The starting design was an antibody Fv directed at peptide-methionine (R)-S-oxide reductase from Eumetazoa, and it sat across a surface formed mostly by loops.

Target: MSSQQSDPGVVDKSQLEEAKKKLTPEQYHVTQEKGTERPFSGVYNKHSEPGTYRCVVCNDLLFESDSKFDSGCGWPAFSDVIDKSKVKLTTDSSHGMIRTEVTCNNCGAHLGHVFDDGPRPTGQRYCINSCSLNFEAKR

Starting design: VH: QVQLVQSGAEVKKPGASVKVSCKAFGYTLTDYSMHWVRQAPGQGLEWVGWIDPYKGYTKYAQKFQGRVTMTRDTSISTAYMELSRLRSDDTAVYYCARGLNDKDDEYEGVWGQGTMVTVSS VL: DIQMTQSPSSVSASVGDRVTIACRASQDVDLMLNWYQQRPGKAPQLLIYAAGSLASGVPSRFSGSGSGTDFTLTINSLQPEDFATYYCQQGLTGPFTFGGGTKLEIK

Predicted complex (target, then binder):
Amino acid sequence: MSSQQSDPGVVDKSQLEEAKKKLTPEQYHVTQEKGTERPFSGVYNKHSEPGTYRCVVCNDLLFESDSKFDSGCGWPAFSDVIDKSKVKLTTDSSHGMIRTEVTCNNCGAHLGHVFDDGPRPTGQRYCINSCSLNFEAKR
Amino acid sequence: QVQLVQSGAEVKKPGASVKVSCKAFGYTLTDYSMHWVRQAPGQGLEWVGWIDPYKGYTKYAQKFQGRVTMTRDTSISTAYMELSRLRSDDTAVYYCARGLNDKDDEYEGVWGQGTMVTVSS
Amino acid sequence: DIQMTQSPSSVSASVGDRVTIACRASQDVDLMLNWYQQRPGKAPQLLIYAAGSLASGVPSRFSGSGSGTDFTLTINSLQPEDFATYYCQQGLTGPFTFGGGTKLEIK
């Protein structure tokens, strides 16, 4: 039926398109259209179980529960990404505030934003939409 | 009953320090962030900083950086704010306020009753 | 720092009136806007979080709206207990700054 050329930086373009078809409307809106889930509404906002958080689209590993903390920001907050190569940061200086978008480096899914008001040593607070993530419990 | 109870009023001289306590009742201190907010007489609200009581992380407003320290003792469910090198313009009511979190079924805004700190020469 | 500007600074109204209070952020704060009520001599109380969500126990005559930089608190059918000072606060990034307040007085 379709033979699609694989994109650089993704496993398989056809697999990525199939994963996008399985997204809920909210997951699609957030990850593909740069939407933001309503604050305090996400399933991982209060989530404290040990484990890892993967991109909901491509399943790439992004965050660990060890870096998760409660800042009261209305979205899951992480003090660091598992590896800096896992995300792409895009800075926007519009309207007098620099907001830095966080996207999955593997598939380009929008995840959320990072702020410079986080705890030491990183000083960073990754505010990430719950619906952009899948949690995998530690065994 | 969820409640935050603060230590009593303090009168200090310029250059001194003050440590205000905030004891949590009816919930687990480490489940919520704790914010400190002050209000000078007849003035609006001013954010001082916050602490994550679980991991001990803190962040302070720039104007208080170097003079404020926020701590907690989880064994007695108490958060603290210490402000040093006091000046007369530090005269204010200091509030502790629990951050929002959906670990409860309801979103409550829980504030302490306030602690008046008066700095006079 | 994100500056929060409230208007008006004071308003006089009668029981039963509808009152609207505005809050403008100097930068886009998304939906991270809280509203507080403070009665004289009392600690602030949360009314609205996330721009439009009612806090627990807050009467439905209170409502909030807006996103980005422009926000509104509306009080329908004022009651005697609603005469107080109202503050907005952005909760997006520290410092979590407050507006200057709006004093609602009985006419």

With each chain numbered sequentially, CDR-H2 lay against target Phe69 and Ser71, while CDR-H3, CDR-L1 and CDR-L2 gathered around target Pro39 and Phe40. CDR-L3 reached target Phe115, Asp117 and Arg125. All structures and binding effects described here were computed, and none was measured experimentally.

Trial 1 made light-chain G94F in CDR-L3, where the glycine backbone hydrogen-bonded to target Asp117. Predicted affinity was higher, and this variant became the baseline, the running best against which further changes were made and judged. The phenylalanine kept that bond and rested against target Ser71 and Asp117. The added packing probably outweighed the loss of a hydrogen bond from light-chain Thr93 to target Asp117.

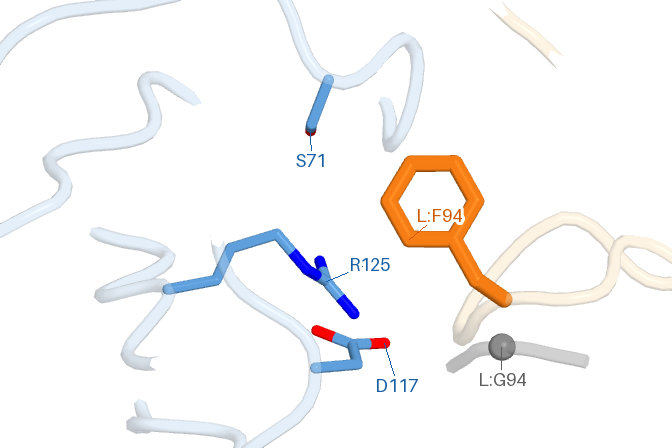
Light-chain G94F near target Ser71, Asp117 and Arg125, with the old residue gray, the new one orange and the target's residues blue. Throughout, dashed lines are the polar contacts of just the one model drawn; the discussion ignores those that don't recur across predictions.

Trial 2 introduced light-chain G91M at a CDR-L3 glycine that grazed target Gly72 and Cys73. Computed binding went down sharply. Methionine gained no substantial contact, suggesting that there was little room for a long side chain.

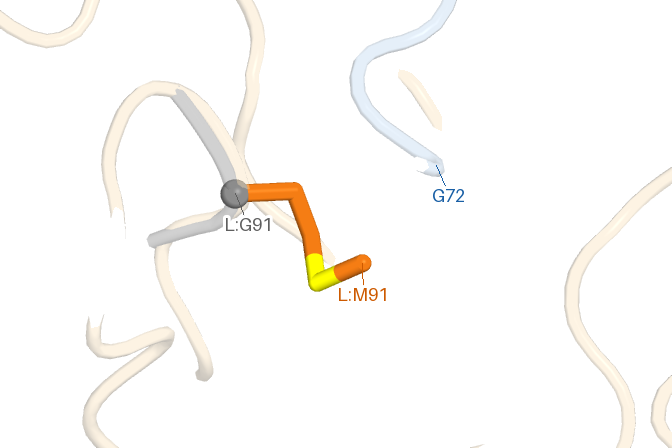
Light-chain G91M beside target Gly72.

Trial 3 combined heavy-chain Y107I in CDR-H3 with light-chain M32A in CDR-L1. The tyrosine had lain against target Phe40 and hydrogen-bonded to its backbone, while the methionine had touched target Pro39, Phe40, Cys73 and Trp75. The modelled interaction got much stronger, and both changes entered the baseline. Isoleucine still met target Phe40, alanine retained only target Trp75, and new hydrogen bonds formed elsewhere to target Asn45 and Arg99. Smaller side chains may have let the loops settle better, although neither change was tested alone.

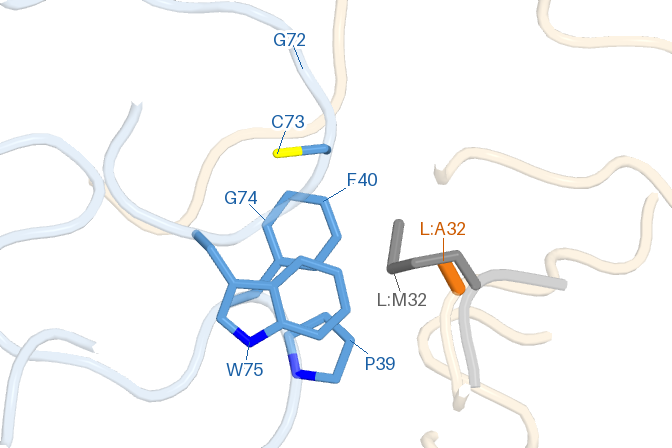
Light-chain M32A among target Pro39, Phe40, Cys73 and Trp75.

Trial 4 made light-chain L92E in CDR-L3. The leucine had nestled against target Trp75 and Phe115, with its backbone hydrogen-bonded to target Arg125. Predicted affinity was far lower. The variant could not be placed reliably on the target, so its contacts were unknown, but a charge was probably costly against this aromatic patch.

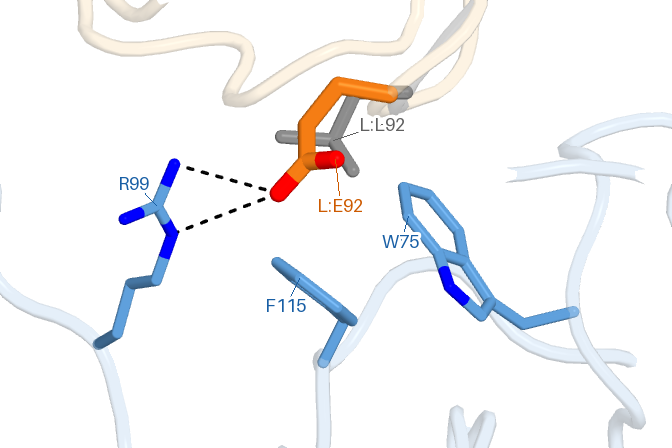
Light-chain L92E with target Trp75, Arg99 and Phe115.

Trial 5 tested heavy-chain Y54K at a CDR-H2 position with no consistent target contact. The change was predicted to boost binding and was carried forward. Lysine only brushed target Ser48, but nearby heavy-chain Asp52 gained a hydrogen bond to the backbone of target Asp70, so the benefit may have been indirect.

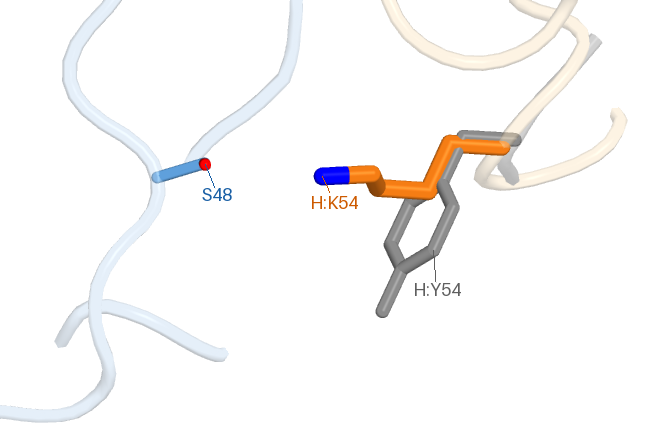
Heavy-chain Y54K near target Ser48.

Trial 6 paired light-chain G52W in CDR-L2 with light-chain T93Y in CDR-L3. The glycine had skimmed target Arg38, and the threonine had leaned on target Phe115. Computed binding went down. Tryptophan now lay against target Arg38 and tyrosine against target Phe115, contacts that did not explain the decline or show which change caused it.

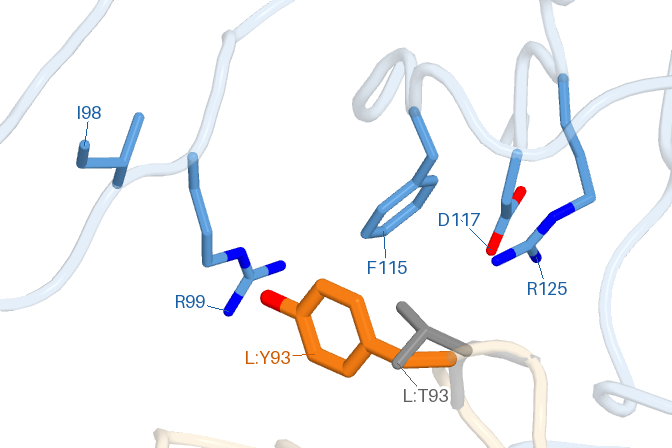
Light-chain T93Y with target Arg99, Phe115, Asp117 and Arg125.

Trial 7 altered CDR-H2 with heavy-chain D52F and Y57Q. The aspartate had hydrogen-bonded to the backbone of target Asp70, and the tyrosine had spanned target Phe69 and Pro119. The modelled interaction got weaker. Phenylalanine touched target Phe69 and Asp70, while glutamine kept only target Pro119. The new packing apparently did not make up for the hydrogen bond, the tyrosine ring, or both.

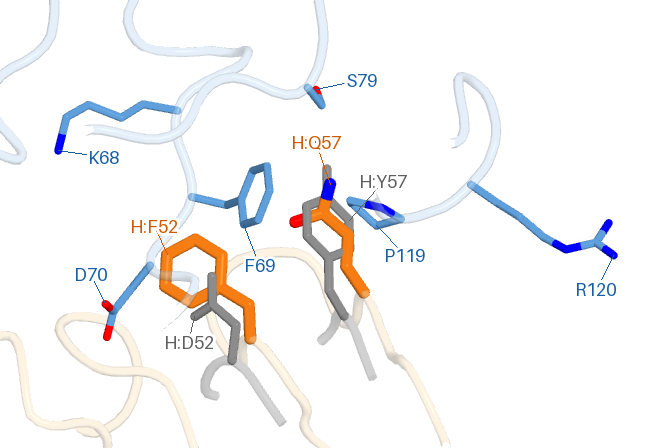
Heavy-chain D52F and Y57Q around target Phe69, Asp70 and Pro119.

Trial 8 made heavy-chain D102S in CDR-H3, where the aspartate touched target Phe40 and hydrogen-bonded to target Asn45. Predicted affinity was essentially unchanged, and the baseline was retained. Serine made only glancing contacts, but heavy-chain Asn101 took up a hydrogen bond to target Asn45, which may have compensated.

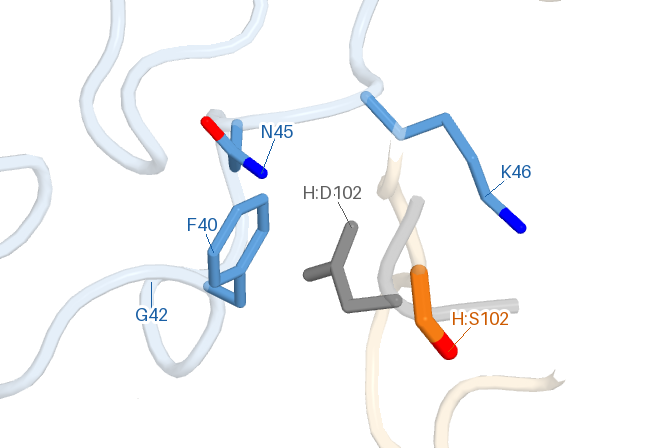
Heavy-chain D102S near target Phe40, Asn45 and Lys46.

Trial 9 introduced heavy-chain N101P, replacing a CDR-H3 asparagine that rested on target Lys46. Computed binding stayed about level, and the change was not kept. Proline scarcely reached the target, and heavy-chain Ile107 lost its packing with target Phe40. However, heavy-chain Tyr32 met target Lys46 and heavy-chain Lys103 formed a backbone hydrogen bond with target Phe40, suggesting an even trade.

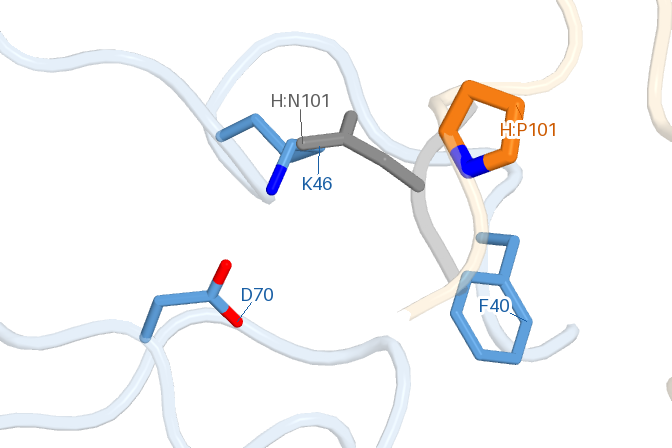
Heavy-chain N101P with target Phe40, Lys46 and Asp70.

Trial 10 tested light-chain F94K at the CDR-L3 residue lying against target Ser71 and Asp117. The modelled interaction was about as strong as before, and phenylalanine stayed in the baseline. Lysine preserved the contacts with target Asp117 and hydrogen-bonded to the backbone of target Ser71, perhaps offsetting repulsion from nearby target Arg125. An aromatic ring thus seemed dispensable here.

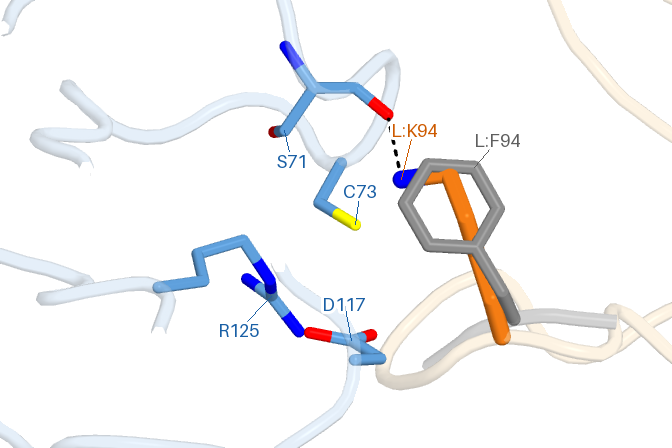
Light-chain F94K among target Ser71, Asp117 and Arg125.

Trial 11 made heavy-chain D102G, removing the CDR-H3 side chain that met target Phe40 and Asn45. Predicted affinity was similar, and the baseline stood. Glycine hydrogen-bonded to target Asn45 through its backbone. Together with the serine variant, this suggested that the bond could be supplied in several ways.

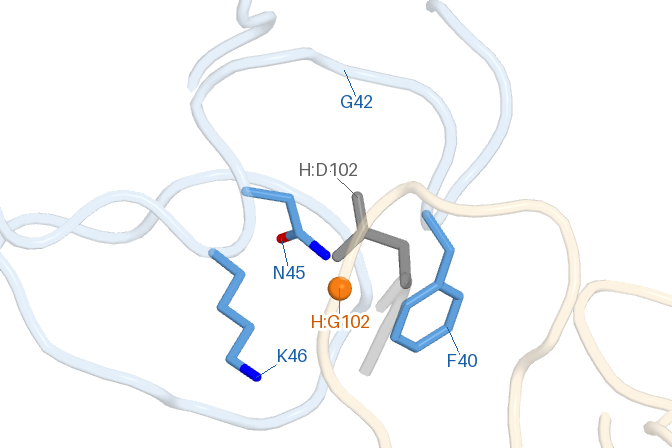
Heavy-chain D102G near target Phe40, Asn45 and Lys46.

Trial 12 introduced heavy-chain K55L in CDR-H2, where the lysine hydrogen-bonded to the backbone of target Asp66. This was predicted to diminish binding greatly. Leucine only grazed target Lys68 and Phe69, and the bond between heavy-chain Asp52 and target Asp70 also disappeared. A long hydrogen-bond donor probably helped to anchor this loop.

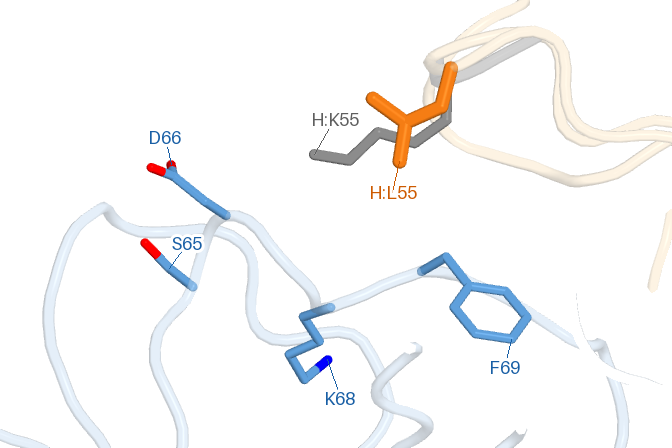
Heavy-chain K55L beside target Asp66, Lys68 and Phe69.

Trial 13 combined heavy-chain K55S with light-chain D28Y in CDR-L1. The lysine had bonded to target Asp66, while the aspartate had touched target Met97 and formed a salt bridge and a backbone hydrogen bond with target Arg99. Computed binding went down steeply. Serine made no lasting contact, tyrosine lay along target His95, Met97 and Arg99 without the polar links, and heavy-chain Trp50 and Asp52 lost their bonds to target Asp70. Given trial 12, losing the lysine may have been sufficient, leaving the tyrosine's effect uncertain.

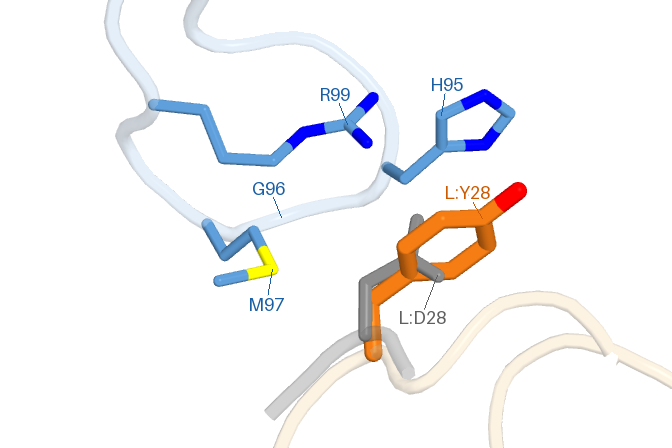
Light-chain D28Y with target His95, Met97 and Arg99.

Trial 14 paired heavy-chain L100H in CDR-H3 with light-chain F96N in CDR-L3, at residues touching target Phe40 and Gly72, respectively. Predicted affinity was lower. Histidine remained against target Phe40, whereas asparagine had no stable partner. Both changes put polar groups in place of hydrophobic ones, and either could have been responsible.

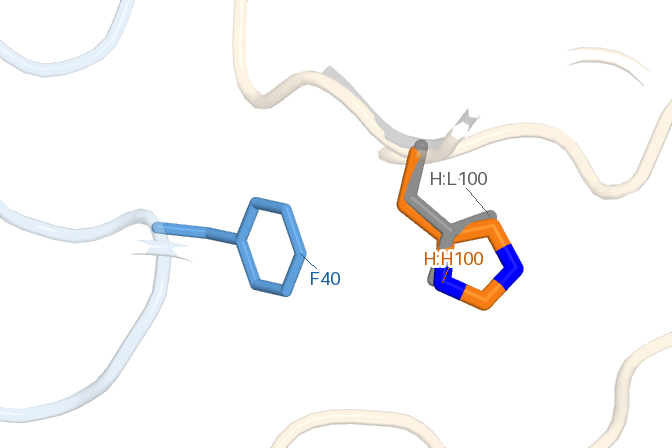
Heavy-chain L100H beside target Phe40.

Trial 15 made heavy-chain I107F at the CDR-H3 isoleucine abutting target Phe40. The modelled interaction got weaker. Phenylalanine met the same residue, and heavy-chain Lys103 gained contact with target Lys46, so the contacts offered no clear explanation. A branched aliphatic side chain may have fitted better than a ring.

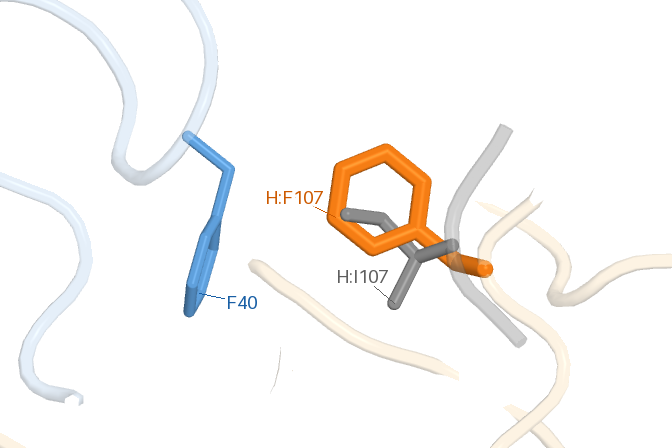
Heavy-chain I107F beside target Phe40.

The best design overall was the baseline established in trial 5, carrying heavy-chain Y54K and Y107I with light-chain M32A and G94F. Its predicted affinity was far higher than that of the starting design, and its interface was modelled with confidence.

Final design: VH: QVQLVQSGAEVKKPGASVKVSCKAFGYTLTDYSMHWVRQAPGQGLEWVGWIDPKKGYTKYAQKFQGRVTMTRDTSISTAYMELSRLRSDDTAVYYCARGLNDKDDEIEGVWGQGTMVTVSS VL: DIQMTQSPSSVSASVGDRVTIACRASQDVDLALNWYQQRPGKAPQLLIYAAGSLASGVPSRFSGSGSGTDFTLTINSLQPEDFATYYCQQGLTFPFTFGGGTKLEIK

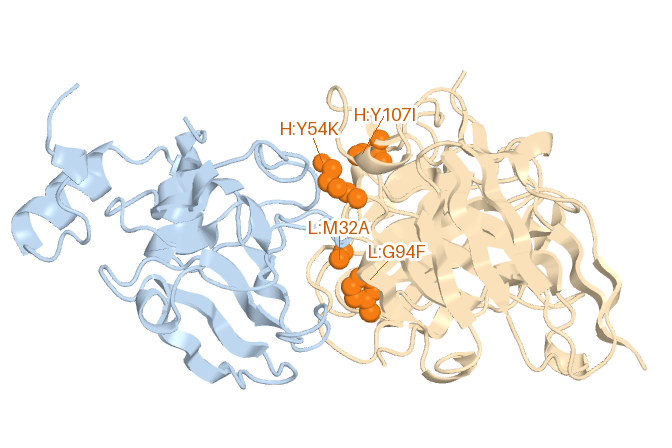
The final complex, with the target pale blue, the binder pale orange and the side chains that differ from the start as orange spheres.

Taken together, the predictions favored hydrophobic contacts of moderate size on the target's aromatic residues: heavy-chain Leu100 and Ile107 on target Phe40, and light-chain Leu92 on target Trp75 and Phe115. They favored glycine at light-chain position 91 and, as part of a pair of changes, alanine at light-chain position 32. Light-chain position 94 did better with a side chain long enough to lie against target Asp117, whether phenylalanine or lysine. The clearest polar requirement was heavy-chain Lys55 reaching the backbone of target Asp66, and lysine was also preferred to tyrosine at heavy-chain position 54. Heavy-chain Asp52 and Tyr57 and light-chain Asp28 and Phe96 appeared worth keeping, though each was changed only in a pair, whereas heavy-chain positions 101 and 102 tolerated the replacements tried. The predictions argued most strongly against bulk at light-chain position 91, negative charge at light-chain position 92 and removal of heavy-chain Lys55.